Target, NfeD-like C-terminal domain-containing protein: MVDLESSVKQKGKYVTQIIHFVGGEKRTFNGVLTESIKQGQFTKFECKNGAMIMINDKNVLCIEIFKENK

Starting antibody Fv, numbered sequentially along each chain: VH: EVQLVESGGGVVQPGGSLRLSCAASGFTLSDYNMHWVRQAPGKGLEWVSVIRWSGGSTYYADSVKGRFSISRDDSKNSLYLQMNSLRTEDTALYYCAKQILYIFVGPYPTLTDESVWGQGTTVTVSS VL: QSVLTQPPSASGTPGQRVTISCSGSSSNSDDDIVNWYQQLPGTAPKLLIYSNSYRPSGVPDRFSGSKSGTSASLAISGLQSEDEADYYCAAYDSNAALVFGGGTKLTVL

All structures and binding changes here are computational predictions, not measurements.

## Step 1: VH I100Y and G106W

In CDR-H3, VH Ile100 grazes target Met52, and VH Gly106 lies lightly against target Phe21 and Asn59. Our calculations indicate that the pair disfavors complex formation. No reliable pose emerges, so the cause is uncertain, but the loop may lack room for the added aromatic bulk.

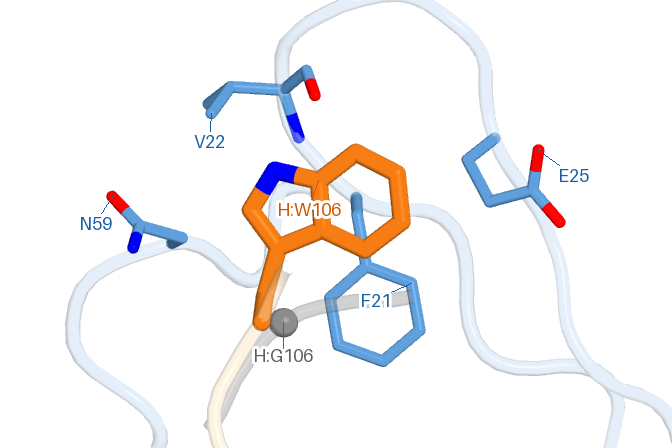
VH G106W near target Phe21, Val22, Glu25 and Asn59, with the old side chain gray, the new one orange and target residues blue. Only one of the repeated predictions is pictured each time, with dashes for its possible hydrogen bonds; the description keeps to bonds found in a majority of the models.

## Step 2: VH R52L and VL Y92L

VH Arg52 in CDR-H2 forms a salt bridge with target Glu46, and VL Tyr92 in CDR-L3 rests on target Gly50. The predicted effect on binding is strongly negative. The variant cannot be placed with confidence. Leucine offers neither a polar partner for a carboxylate nor a flat ring to cover a glycine, and either loss could matter.

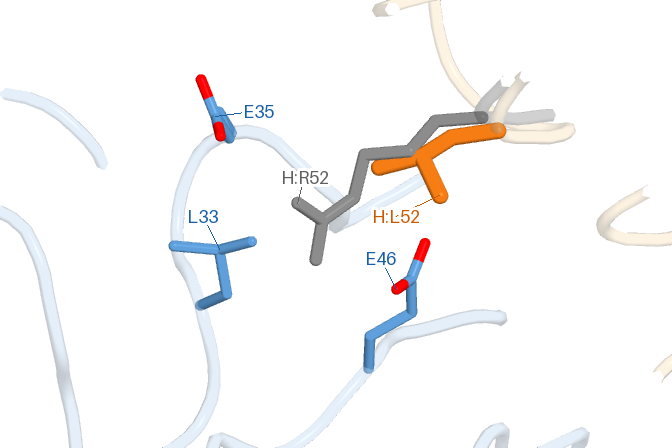
VH R52L, laid onto the parent's pose, near target Leu33, Glu35 and Glu46.

## Step 3: VH Q99P and G106Y

VH Gln99 hydrogen-bonds to the backbone of target Gly50 and leans on Met52, while VH Gly106 skims target Phe21 and Asn59. After these substitutions, the binder is expected to lose affinity relative to the parent. Its pose is uncertain. Proline cannot supply the glutamine's hydrogen bond, and both changes restrict the backbone, possibly reshaping CDR-H3.

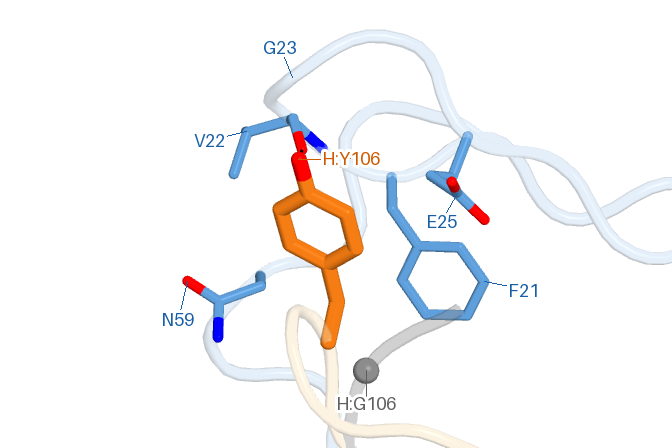
VH G106Y near target Phe21, Val22, Glu25 and Asn59.

## Step 4: VH N33D and Y108F

VH Asn33 in CDR-H1 hydrogen-bonds to target Glu46 and touches Met52. VH Tyr108 lies against target Glu25 and hydrogen-bonds to it. The variant is predicted to lose affinity.

VH Asp33 still touches target Met52 but puts a negative charge beside Glu46. VH Phe108 has no lasting contact, and VL Ser94 leaves target Lys48. Charge repulsion is a plausible cause, though the lost contacts may contribute.

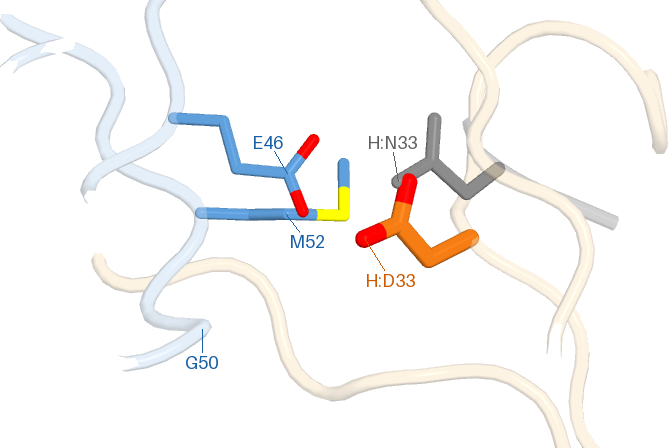
VH N33D near target Glu46, Gly50 and Met52.

## Step 5: VH R52A and VL Y92S

Small residues replace VH Arg52, the salt-bridge partner of target Glu46, and VL Tyr92, which covers target Gly50. Under this variant, the modelled interaction is disfavored. There is no dependable pose, but these side chains are probably too short to make the original contacts. As in step 2, the two effects cannot be separated.

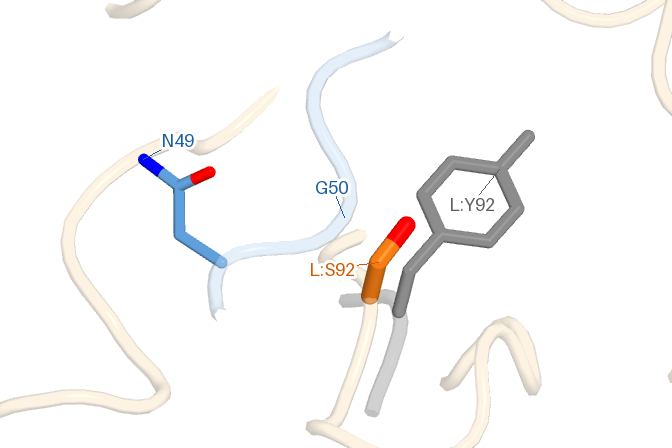
VL Y92S near target Asn49 and Gly50.

## Step 6: VH Q99R and P109E

VH Gln99 contacts the target's Gly50 backbone and Met52, whereas VH Pro109 only brushes target Arg27. Predicted affinity for this pair is compromised, and the binding geometry is unresolved. Although target Glu46 and Arg27 offer opposite charges nearby, arginine may be too long for the glutamine's site, or removing proline may loosen the loop.

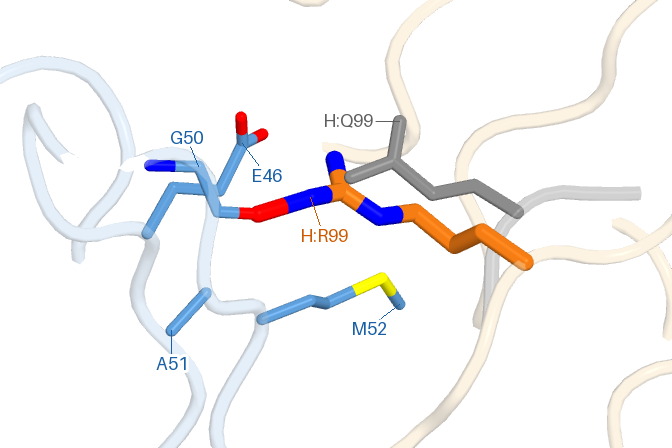
VH Q99R near target Glu46, Gly50, Ala51 and Met52.

## Step 7: VH P107Y and VL Y92F

VH Pro107 sits against target Phe21 and Glu25, and its backbone hydrogen-bonds to Arg27. VL Tyr92 covers target Gly50. Our calculations indicate that the pair is about neutral toward complex formation.

VH Tyr107 keeps the backbone bond and lies along target Glu25, Lys26 and Arg27, while VH Phe104 picks up target Phe21. The hydrogen bond from VH Tyr108 to target Glu25 disappears, as does the VL Ser94 contact with target Lys48, so gains and losses may cancel. VL Phe92 still covers target Gly50, suggesting that the ring suffices. The starting design remains the parent.

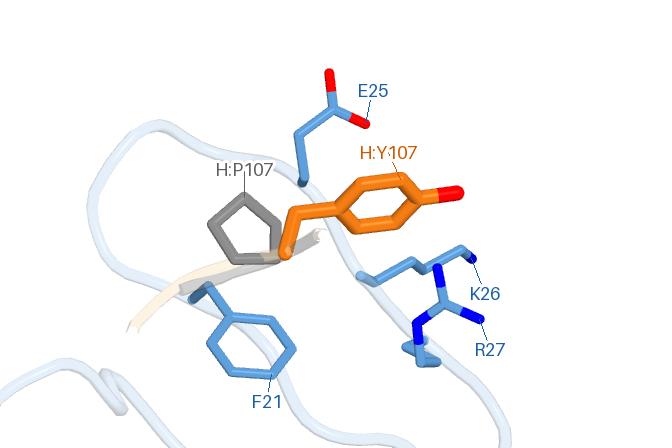
VH P107Y near target Phe21, Glu25, Lys26 and Arg27.

## Step 8: VH F104D and VL Y92P

VH Phe104 nestles against target Phe29, Ile53 and Ile55 and pairs its backbone with Met54 and Asn56. VL Tyr92 lies on target Gly50. The computed effect on binding is negative, with no trustworthy pose. Burying a carboxylate in a hydrophobic patch is probably costly, and proline also removes the VL ring and may distort CDR-L3.

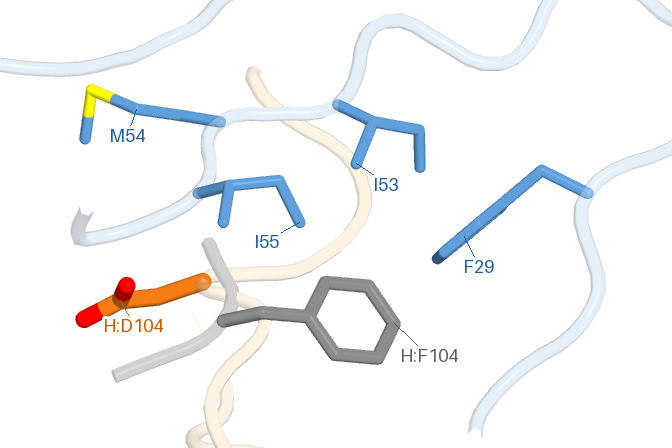
VH F104D near target Phe29, Ile53, Met54 and Ile55.

## Step 9: VH Q99R and Y102E

VH Gln99 bonds to the backbone of target Gly50. VH Tyr102 touches target Ala51 and Ile53 and forms backbone hydrogen bonds with Met52 and Met54. After these substitutions, the binder is expected to show a large loss in affinity. No clear pose is found. Q99R also features in the loss at step 6, which makes it a suspect without settling the role of Y102E.

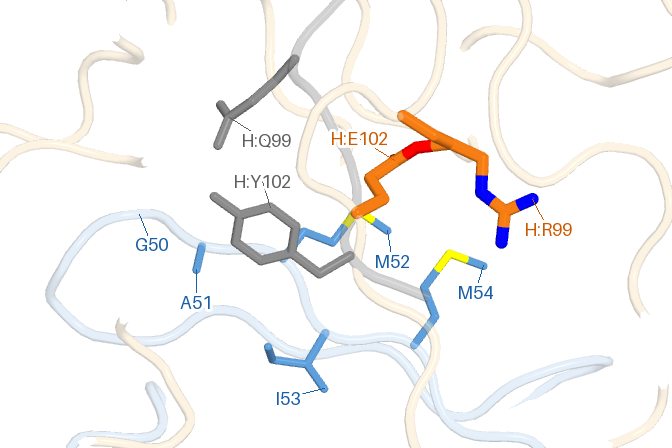
VH Y102E and Q99R near target Gly50, Ala51, Met52, Ile53 and Met54.

## Step 10: VH Y102E and F104Y

VH Tyr102 and Phe104 both pair their backbones with the target strand around Met54. The first ring touches target Ala51 and Ile53, and the second Phe29, Ile53 and Ile55. The variant is predicted to gain affinity and becomes the parent.

VH Glu102 keeps the backbone bonds and the target Ile53 contact, and VH Tyr104 retains the phenylalanine's contacts. VH Tyr108 loses its hydrogen bond to target Glu25. These contacts do not explain the gain, but position 102 appears to need no ring to maintain strand pairing.

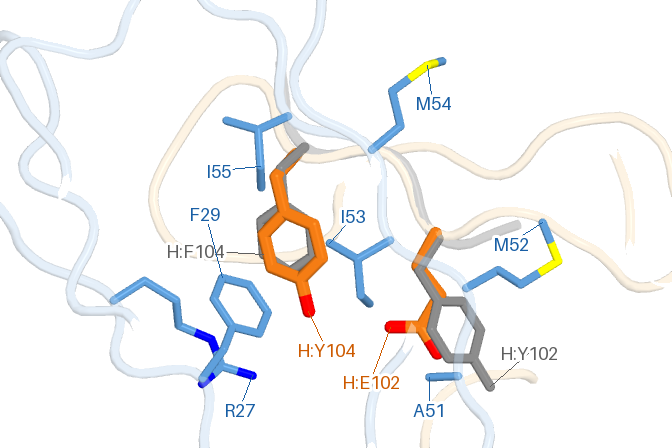
VH F104Y and Y102E near target Arg27, Phe29 and Ala51 through Ile55.

## Step 11: VH Q99L and VL D31F

VH Gln99 bonds to the target's Gly50 backbone and touches Met52. In CDR-L1, the backbone of VL Asp31 hydrogen-bonds to target Asn49. Under this variant, the modelled interaction is strongly disfavored, and the pose is unreliable. Proline, arginine and leucine at VH 99 all accompany losses, so glutamine's particular reach and neutral amide may be needed, though each comes with a second substitution.

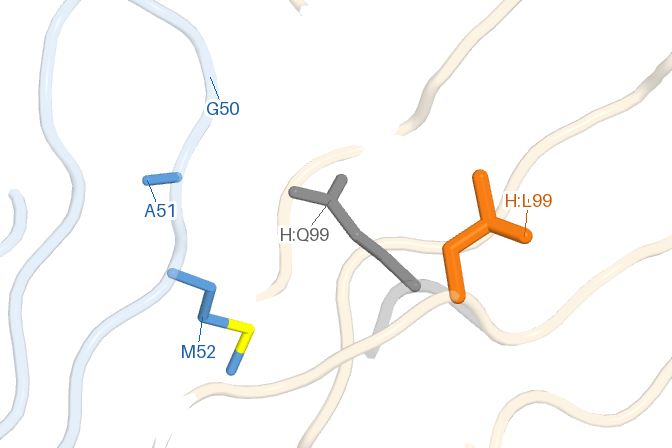
VH Q99L near target Gly50, Ala51 and Met52.

## Step 12: VH L101D and E102Y

VH Leu101 lies across target Met52, Ile53 and Met54. VH Glu102, here returned to tyrosine, pairs with that strand's backbone and touches target Ile53. Predicted affinity is severely compromised, and no convincing pose remains. Since the starting design accommodates VH Tyr102, the likelier problem is aspartate's charge against the target's methionines.

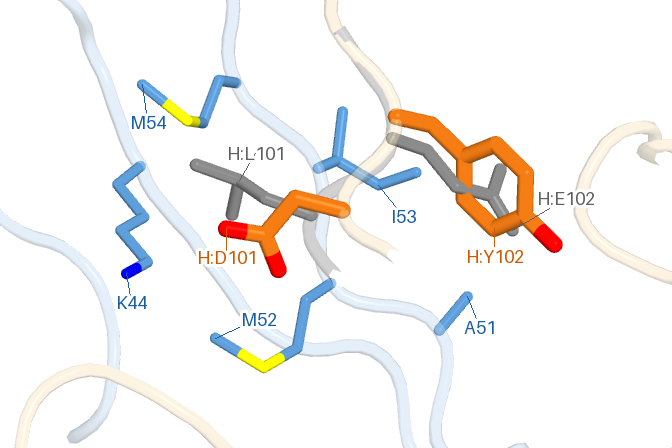
VH E102Y and L101D near target Lys44, Ala51, Met52, Ile53 and Met54.

## Step 13: VH L101W and VL D93W

VH Leu101 covers target Met52, Ile53 and Met54, while VL Asp93 in CDR-L3 grazes target Lys48 and Gly50. Our calculations indicate that the pair favors complex formation, and this variant becomes the parent.

VH Trp101 keeps the leucine's contacts and extends to target Lys44, whereas VL Trp93 only brushes target Lys48. VH Asp31 loses its backbone bond to target Lys44, and VH Trp53 leaves target Met52. The broad indole at VH 101 plausibly suits the flexible methionines and the lysine's aliphatic stem, although this step does not isolate it.

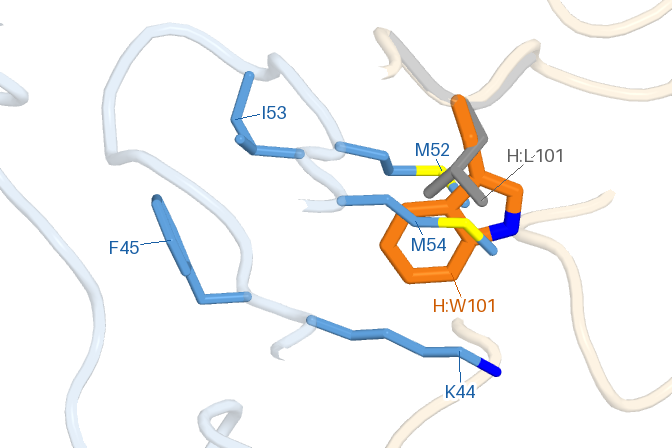
VH L101W near target Lys44, Phe45, Met52, Ile53 and Met54.

## Step 14: VL I33L and W93D

VL Ile33 in CDR-L1 rests on target Asn49, and VL Trp93 has only a glancing contact with target Lys48. The predicted effect on binding is roughly neutral, so the parent stands.

VL Leu33 keeps the target Asn49 contact, and VL Asp93 again skims target Lys48 and Gly50. VH Pro107 recovers a backbone bond to target Arg27 that this parent lacks. Unless the substitutions offset each other, VL Trp93 adds little, pointing to VH Trp101 as the likelier source of the previous gain.

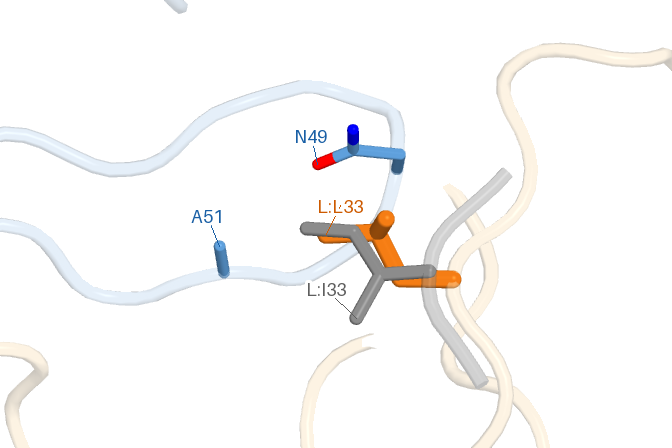
VL I33L near target Asn49 and Ala51.

## Step 15: VH Y104F and VL D32S

In this parent, VH Tyr104 hydrogen-bonds to target Arg27 and contacts Arg27, Phe29, Ile53 and Ile55. VL Asp32 has no persistent contact. After these substitutions, the binder is expected to roughly match the parent's affinity, and neither is kept.

VH Phe104 loses the side-chain hydrogen bond but retains the packing and strand pairing. VL Ser32 grazes target Asn49, and VH Pro107 regains its backbone bond to target Arg27. The ring at VH 104 seems to matter more than the hydroxyl.

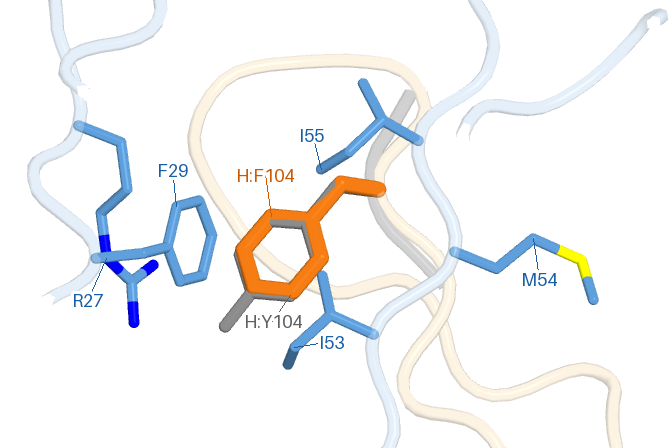
VH Y104F near target Arg27, Phe29, Ile53, Met54 and Ile55.

## Step 16: VH R52H and VL D31W

VH Arg52 forms the salt bridge to target Glu46, and VL Asp31 bonds through its backbone to target Asn49. The variant is predicted to keep about the same affinity, and the parent is retained.

VH His52 hydrogen-bonds to target Glu46, though VH Trp53 no longer packs against that residue. VL Trp31 makes no stable contact, but VL Asp32 now bonds to target Asn49. Set beside leucine and alanine, histidine suggests that a hydrogen-bond donor may be enough at VH 52.

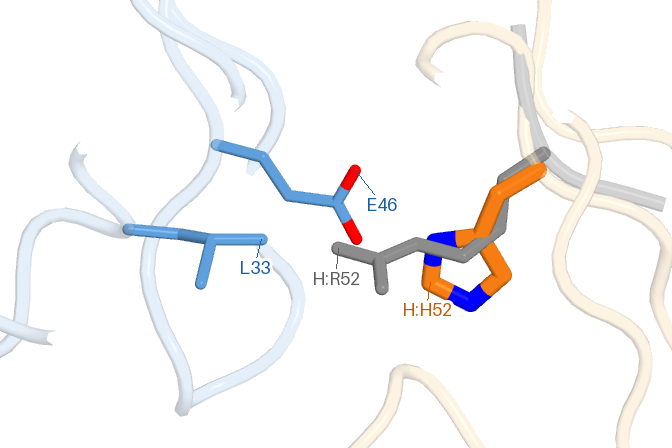
VH R52H near target Leu33 and Glu46.

## Step 17: VH Y104F and V105N

VH Tyr104 occupies the target's hydrophobic patch and hydrogen-bonds to target Arg27. VH Val105 bonds through its backbone to target Asn59. Under this variant, the modelled interaction is favored, and both substitutions are kept.

VH Asn105 preserves the backbone bond and adds a hydrogen bond to target Asn56. VH Phe104 gives up the hydroxyl's bond but also reaches target Phe21. VH Pro107 regains its backbone bond to target Arg27, while VH Ser54 leaves target Ser36. Because Y104F belongs to a neutral pair in step 15, the amide meeting a polar target loop is the likelier contributor, though it is not tested alone.

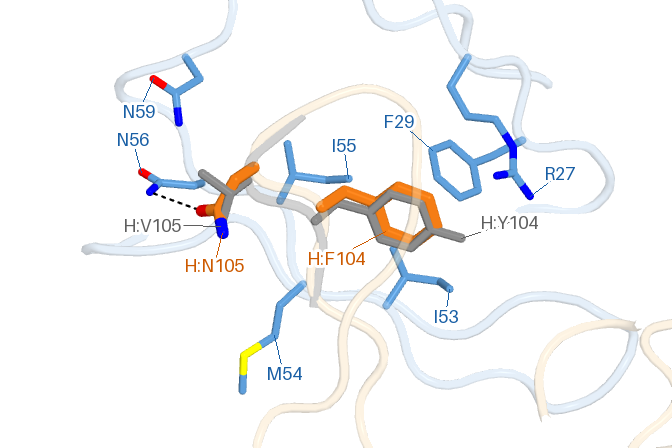
VH Y104F and V105N near target Arg27, Phe29, Ile53, Ile55, Asn56 and Asn59.

## Final design

The best design is the step 17 variant, with a confidently modelled interface and much better predicted binding than the start. It carries VH L101W, Y102E and V105N and VL D93W, with VH 104 back at phenylalanine.

Final sequences: VH: EVQLVESGGGVVQPGGSLRLSCAASGFTLSDYNMHWVRQAPGKGLEWVSVIRWSGGSTYYADSVKGRFSISRDDSKNSLYLQMNSLRTEDTALYYCAKQIWEIFNGPYPTLTDESVWGQGTTVTVSS VL: QSVLTQPPSASGTPGQRVTISCSGSSSNSDDDIVNWYQQLPGTAPKLLIYSNSYRPSGVPDRFSGSKSGTSASLAISGLQSEDEADYYCAAYWSNAALVFGGGTKLTVL

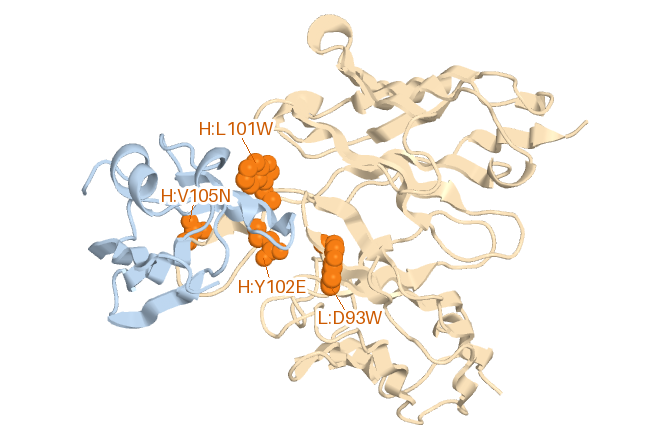
The final complex, with the target pale blue, the binder pale orange and side chains that differ from the start as orange spheres.

## What this target wants

The predictions favor a CDR-H3 that pairs its backbone, through VH 102 and 104, with target Met52, Met54 and Asn56. Around this pairing they favor a large hydrophobic residue at VH 101 over target Lys44, Met52 and Met54, and an aromatic ring at VH 104 against target Phe29, Ile53 and Ile55. Glutamate fits at VH 102, and asparagine at VH 105 can engage target Asn56.

Target Glu46 appears to need hydrogen-bond donors, supplied by VH Asn33, Trp53 and arginine or histidine at 52. Target Gly50 is best served by VH Gln99 and an aromatic ring at VL 92. VL 31, 32 and 93 seem more permissive.

Since every substitution is tested in a pair, the cautions are inferences. The predictions argue against aspartate at VH 33, 101 or 104, nonpolar residues at VH 52, replacing VH Gln99 and removing the ring at VL 92. They also disfavor the tested variants with bulky aromatics at VH Gly106.